# Designing a minibinder for a SnoaL-like protein

Our target is a SnoaL-like domain-containing protein from Palleronia.

Target sequence: MPEIDFQSWIDARSKSFFDYDFDKHLTLVHLPFAIATRTAVFVVEDEDKLRVGFNAWSDMLKSQRATDMICTARKVDPIGDDMIAGTFDTEILRGAVRVCNPYRSTATLRKVDGTWKAISIANGLMNSTWPFVLPNVDRDSGGQELIWTGDTDPTGENDG

Starting binder: MKMTVKEFKEKMKEIFKELKESGKLTLSTFQLKGLKVAEDDPELLKAYAEVISEKQELIEKAEQ

Predicted structure:
Amino acid sequence: MPEIDFQSWIDARSKSFFDYDFDKHLTLVHLPFAIATRTAVFVVEDEDKLRVGFNAWSDMLKSQRATDMICTARKVDPIGDDMIAGTFDTEILRGAVRVCNPYRSTATLRKVDGTWKAISIANGLMNSTWPFVLPNVDRDSGGQELIWTGDTDPTGENDG
Amino acid sequence: MKMTVKEFKEKMKEIFKELKESGKLTLSTFQLKGLKVAEDDPELLKAYAEVISEKQELIEKAEQ
Repeated sequence: MPEIDFQSWIDARSKSFFDYDFDKHLTLVHLPFAIATRTAVFVVEDEDKLRVGFNAWSDMLKSQRATDMICTARKVDPIGDDMIAGTFDTEILRGAVRVCNPYRSTATLRKVDGTWKAISIANGLMNSTWPFVLPNVDRDSGGQELIWTGDTDPTGENDG
Repeated sequence: MKMTVKEFKEKMKEIFKELKESGKLTLSTFQLKGLKVAEDDPELLKAYAEVISEKQELIEKAEQ
């Protein structure tokens, strides 16, 4: 196991948003920090830009009356002594109700001066502008013809 | 002289092929090797993230 538990790291990140604790959040992120959504890419080069994103996400959680942002580790791979990559799913809850559909992320962390910090996150959000003022997760809802209607065969042919 | 975005994307293709040929291609290994090349260069980090955004589903399917 790596020195840091990946689940503990993502729990600390979630808690920092709820506590409005940017100082704690900053200890968890390396700058520059690269974010890939499904529609856009952002490089957060400095603390001010990170703070803007942090405040917007924290404000979103408060405005949605979220009680939990549960991030569950699915796969964690260490490479070398000082880097890990983790895939995790995020659920944002208001009590027992989901605020949005769950979405998947993959974070890459590097150990910097004894502290593990994210250097990149790729996530399943559709957000195309910075900061993320609401999670946009609705890529496959409603209007898509899903093959599950009468056929449960997962094709795996999304990319052809 | 810095690596250009074009050179970086060519390097990412090389990394992809290398990992695939060695049977070590996962989203994790691809991301980690790409980030080592991009380091802290904002333009290369942007190119890196574009490649990851484009390729993540393909690589995840191949892992399964």

The structures and outcomes we discuss are all computed predictions, and none has been tested at the bench.

## Design 1: K46R

According to the structural model, K46R greatly increases predicted binding. In the binder's third helix, the lysine lies against target strand residues V41 and V43; the arginine keeps only V41. Meanwhile, binder L45 picks up target V43, and binder I52 reaches target A36. Since the charge is unchanged, the benefit may come from how the whole helix settles. This becomes our incumbent, the best design so far.

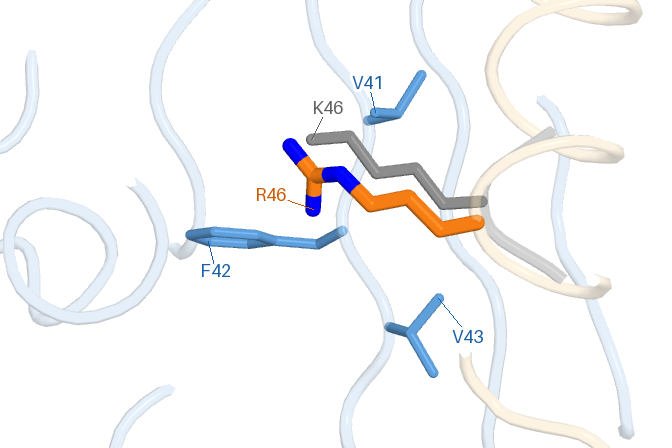
K46R beside target V41, F42 and V43, with the old side chain in gray, the new one in orange and target residues in blue. Here and below, any dashes link polar atoms that lie close in one sampled model; only those that persist from model to model count as bonds in the text.

## Design 2: L32M, L35I, R46I, E60A

In simulations of the complex, this variant is predicted to bind far less favorably than the incumbent, and no reliable pose emerges. In the incumbent's second helix, L32 rests on target I79, M83, I84 and A85, and L35 on target T108, I119 and S120. Reshaping both leucines could spoil that largely hydrophobic fit. But we also replace R46 and E60, which grazes target R38, so we cannot assign blame.

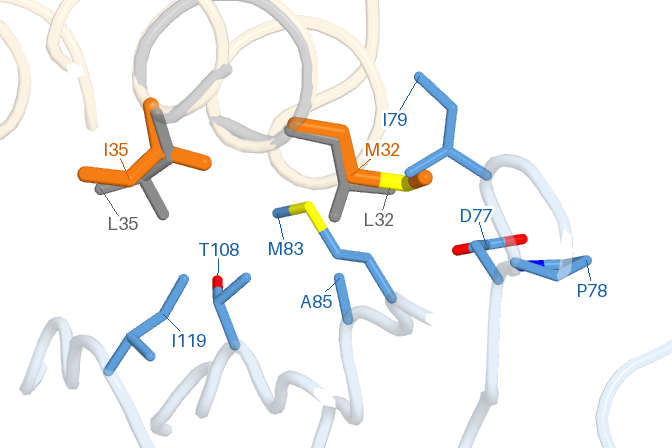
L32M and L35I, laid onto the earlier pose, near target I79, M83, A85, T108 and I119.

## Design 3: S53K

Against the target, the S53K form is predicted to perform worse than the incumbent. This third-helix serine hydrogen-bonds to the backbone of target T37 and R38. Lysine gives up those bonds and stretches along the target from R38 to V41. Binder L35 gains target M83, while binder L45 loses target V43. Here, the extra packing apparently fails to repay those losses.

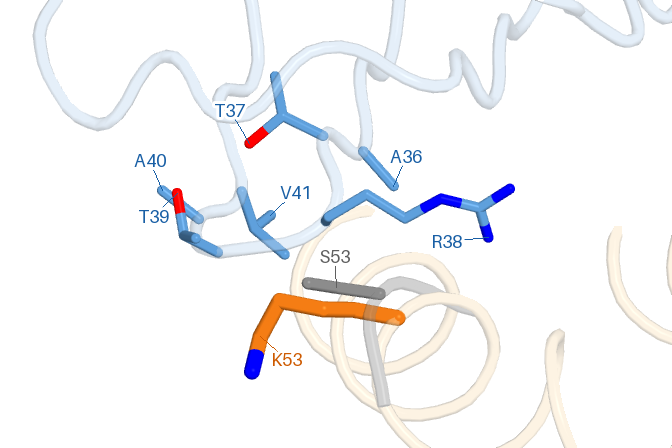
S53K alongside target residues A36 through V41.

## Design 4: L27M

The binder with L27M should bind far less avidly than the incumbent, the model predicts. The second-helix leucine only brushes target T106, and methionine brushes both T106 and A122. Binder L45 again loses target V43, but these small changes hardly explain so large a drop.

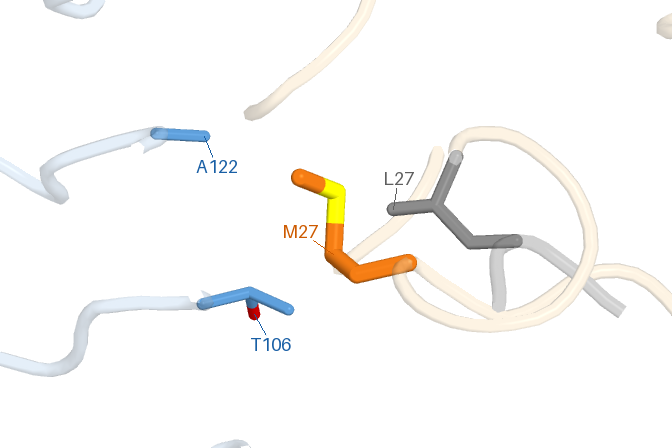
L27M with target T106 and A122.

## Design 5: Q56R

The predicted consequence of Q56R is greatly weakened binding. The third-helix glutamine leans on target R38; with arginine, the model cannot place the binder confidently. Bringing two positive charges together may be costly in this setting, though we have no dependable structure to confirm it.

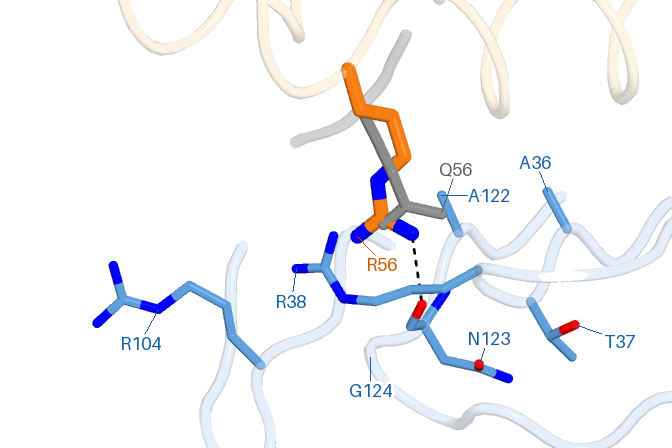
Q56R near target R38, R104, A122 and N123.

## Design 6: A49L

According to the model, A49L sharply decreases predicted binding. The alanine's methyl group points from the third helix onto target V41, and leucine leaves us without a trustworthy pose. The helix probably sits too close to the target's strands here to admit a larger side chain.

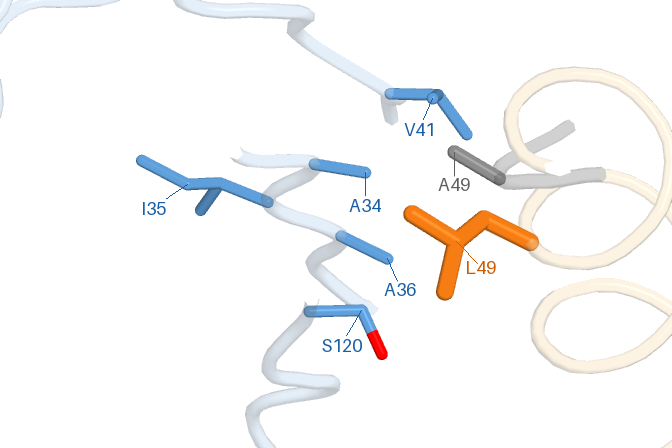
A49L among target A34, I35, A36, V41 and S120.

## Design 7: Y48W

In simulations, the Y48W variant is computed to bind much less favorably than the incumbent. The tyrosine, also in the third helix, makes only glancing contact with target S120, yet tryptophan yields no convincing complex. Perhaps the larger ring does not fit, or the hydroxyl matters more than that light contact suggests.

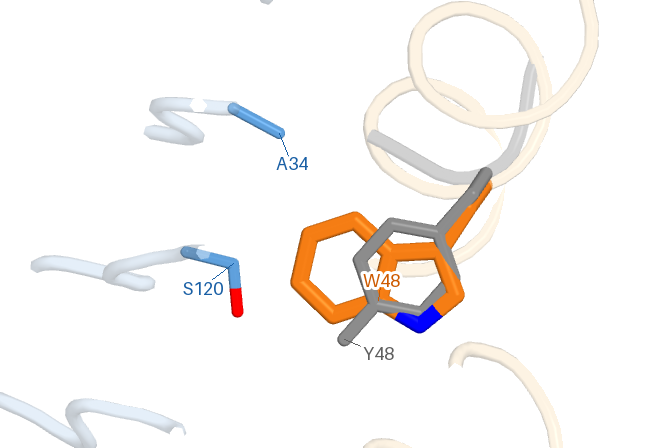
Y48W with target A34 and S120.

## Design 8: T26I, E50S, E57P, E60D

This form is predicted to perform far worse than the incumbent, and its placement is uncertain. Binder E50 loses the long side chain that lay on target V41. The other contacts at stake are faint: binder loop residue T26 with target K75, and binder E57 and E60 with target R38. Proline could well disrupt the third helix, but the substitutions come together, so that remains a guess.

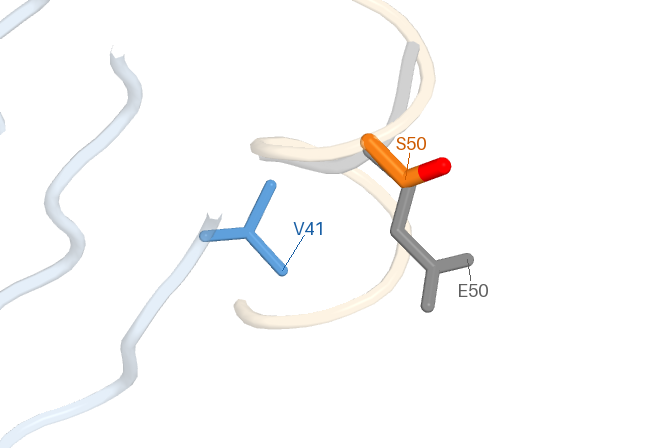
E50S, laid onto the earlier pose, beside target V41.

## Design 9: L35E

The binder with L35E is expected to bind far less avidly than the incumbent. We exchange a leucine nestled against target T108, I119 and S120 for a carboxylate, and no credible pose remains. Burying a charge on this patch probably costs too much lost hydration.

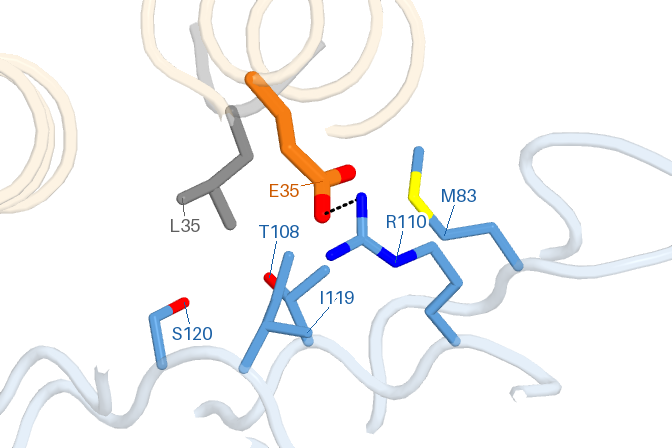
L35E near target M83, T108, R110, I119 and S120.

## Design 10: I52T

The computed consequence of I52T is much weaker binding, with no clear pose. The third-helix isoleucine covers target A36. Threonine is smaller and polar, so it may serve poorly against that alanine, or it may unsettle the binder's own packing.

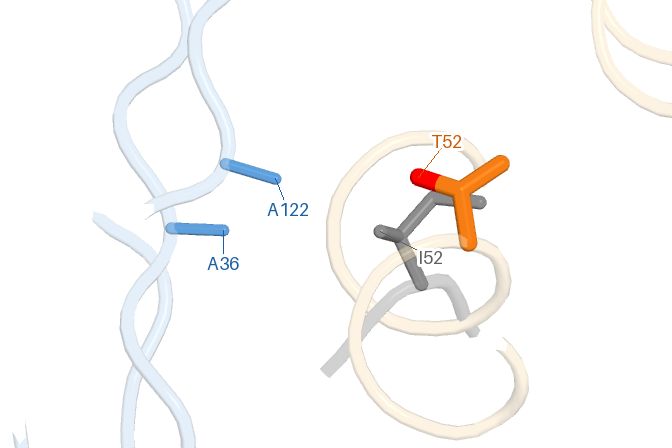
I52T with target A36 and A122.

## Design 11: S28K

According to the structural model, S28K strongly decreases predicted binding. The second-helix serine sits against target D77 and hydrogen-bonds to it. You might expect lysine to make a salt bridge, but the model finds no dependable pose. A likely reading is that this position has room only for something small.

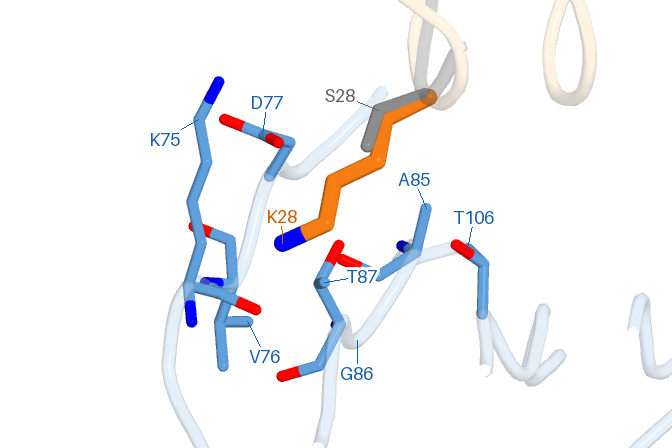
S28K, laid onto the earlier pose, near target K75, D77, A85, T87 and T106.

## Design 12: S28A, E39G, S53K, Q56R

In simulations, this variant is predicted to bind more favorably than the incumbent, in a shifted pose. Binder A28 still touches target D77, without the hydrogen bond, and loop residue G39 grazes target R110 as the glutamate did. Binder K53 again trades its backbone bonds for packing along target R38 to V41. Binder R56 now rests on target A122 and hydrogen-bonds to the backbone of target R104, A122 and N123.

Elsewhere, binder E57 forms a salt bridge with target R38, and binder P42 replaces D40 against target P32. Binder L45 and I52 lose target V43 and A36, respectively.

Notice that S53K and Q56R each hurt alone. The shift may let the arginine reach backbone carbonyls, but no single substitution can take the credit. All four carry forward in the new incumbent.

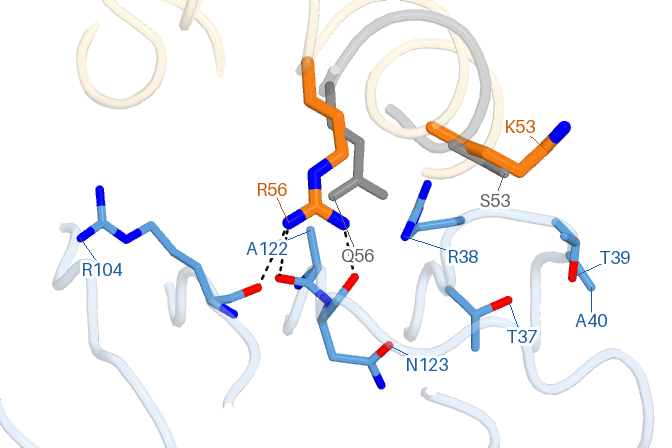
S53K and Q56R with target T37 through A40, R104, A122 and N123.

## Design 13: L32Y, G39W, P42R, E63D

Against the target, this form is predicted to perform far worse than the incumbent and lacks a reliable pose. Tyrosine may crowd the patch around target I79 and M83, and tryptophan adds bulk to the binder's loop near target R110. We also remove binder P42, which meets target P32 and E45, and shorten binder E63, the salt-bridge partner of target K75. Any of these could contribute.

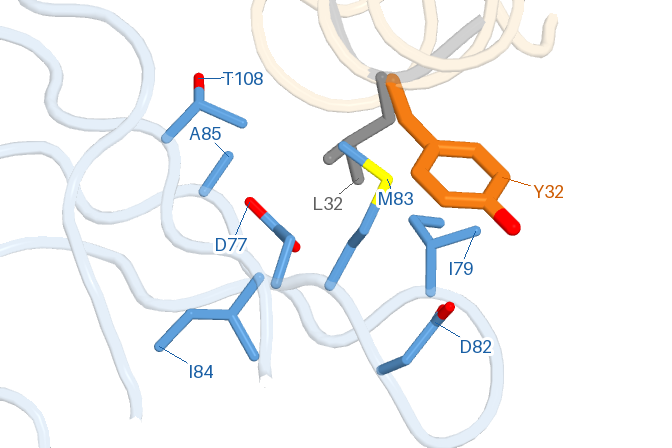
L32Y, laid onto the earlier pose, near target D77, I79, M83, A85 and T108.

## Design 14: Y48I

The binder with Y48I should, by prediction, bind less avidly than the incumbent. Tyrosine skims target T108 and S120, whereas isoleucine makes no lasting contact, and the pose moves. Binder L32 gains target D77, and binder E60 pairs with target R38. However, binder D40 loses its hydrogen bond to target H30, and binder R56 loses its R104 bond and A122 packing while approaching the like-charged target R38. Taken with Y48W, this suggests that tyrosine helps seat the binder.

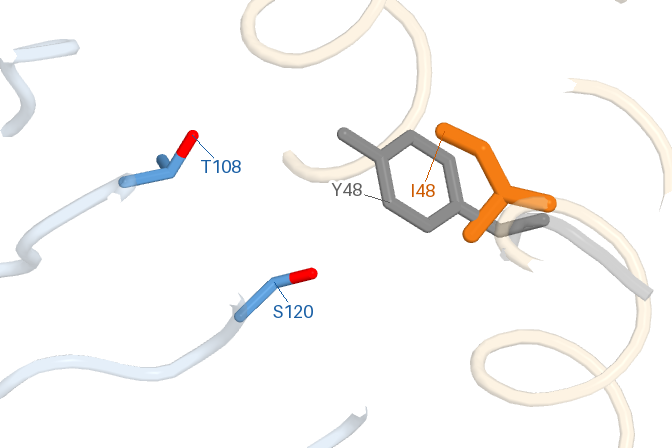
Y48I with target T108 and S120.

## Design 15: L35A

The predicted consequence of L35A is strengthened binding. Leucine presses on target M83, T108, I119 and S120, while alanine only skims M83, T108 and I119. The gains appear nearby: binder Q31 hydrogen-bonds to the backbone of target T106, binder Y48 hydrogen-bonds to target S120, and binder L32 reaches target D77. Trimming the side chain may let these neighbors settle in, without the charge that glutamate brought. This is our new incumbent.

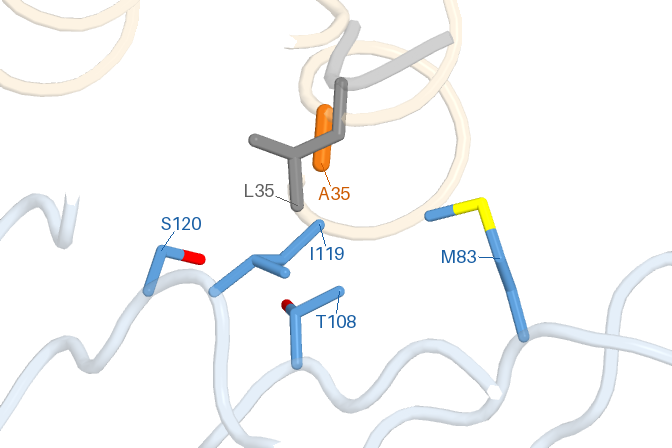
L35A with target M83, T108, I119 and S120.

## Design 16: T29V

According to the model, T29V leaves predicted binding essentially unaffected. The second-helix threonine has no persistent target contact, while valine touches target D77. A nonpolar group presumably gains little from an aspartate, and the incumbent stays.

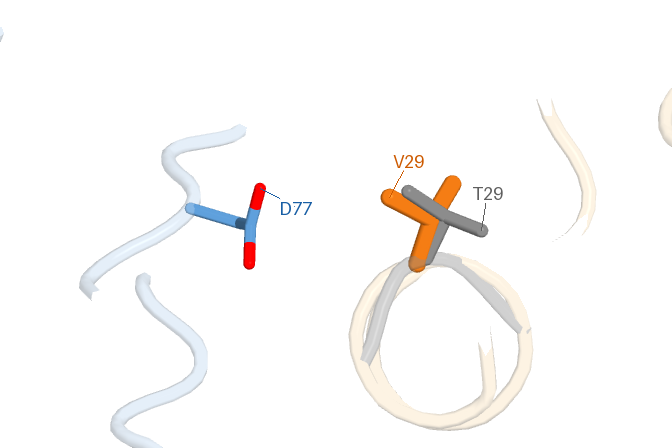
T29V beside target D77, with the old binder laid onto the new pose.

## What this target wants

The best design overall is design 15, carrying S28A, L35A, E39G, K46R, S53K and Q56R. It is predicted to bind far better than the starting binder, with a confidently modelled interface.

Final binder: MKMTVKEFKEKMKEIFKELKESGKLTLATFQLKGAKVAGDDPELLRAYAEVIKEKRELIEKAEQ

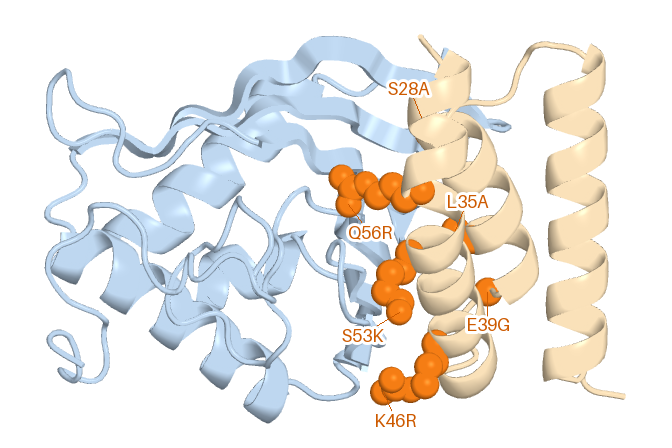
The final complex, with the target in pale blue, the binder in pale orange and side chains that differ from the start as orange spheres.

Along the binder's second helix, the predictions favor a leucine at 32 on the target's hydrophobic patch around I79, M83 and A85. They favor small residues at 28 and 35, with Q31 bonding to the backbone of target T106. In the binder's loop, D40 engages target H30 and R110.

Along the third helix, they favor nonpolar P42 and L45 against target P32, arginine at 46, alanine at 49 against target V41, tyrosine at 48 for target S120, and isoleucine over threonine at 52. Binder K53 and R56 line the target's loops around R38 and N123, and binder E60 pairs with target R38. In these designs, K53 and R56 are favored only when introduced together with S28A and E39G.

The predictions argue against bulk at 28 or 49, an acid at 35, methionine at 27, and tryptophan or isoleucine at 48. Above all, they favor side chains that let both helices sit comfortably, even when that means a smaller residue with fewer contacts of its own.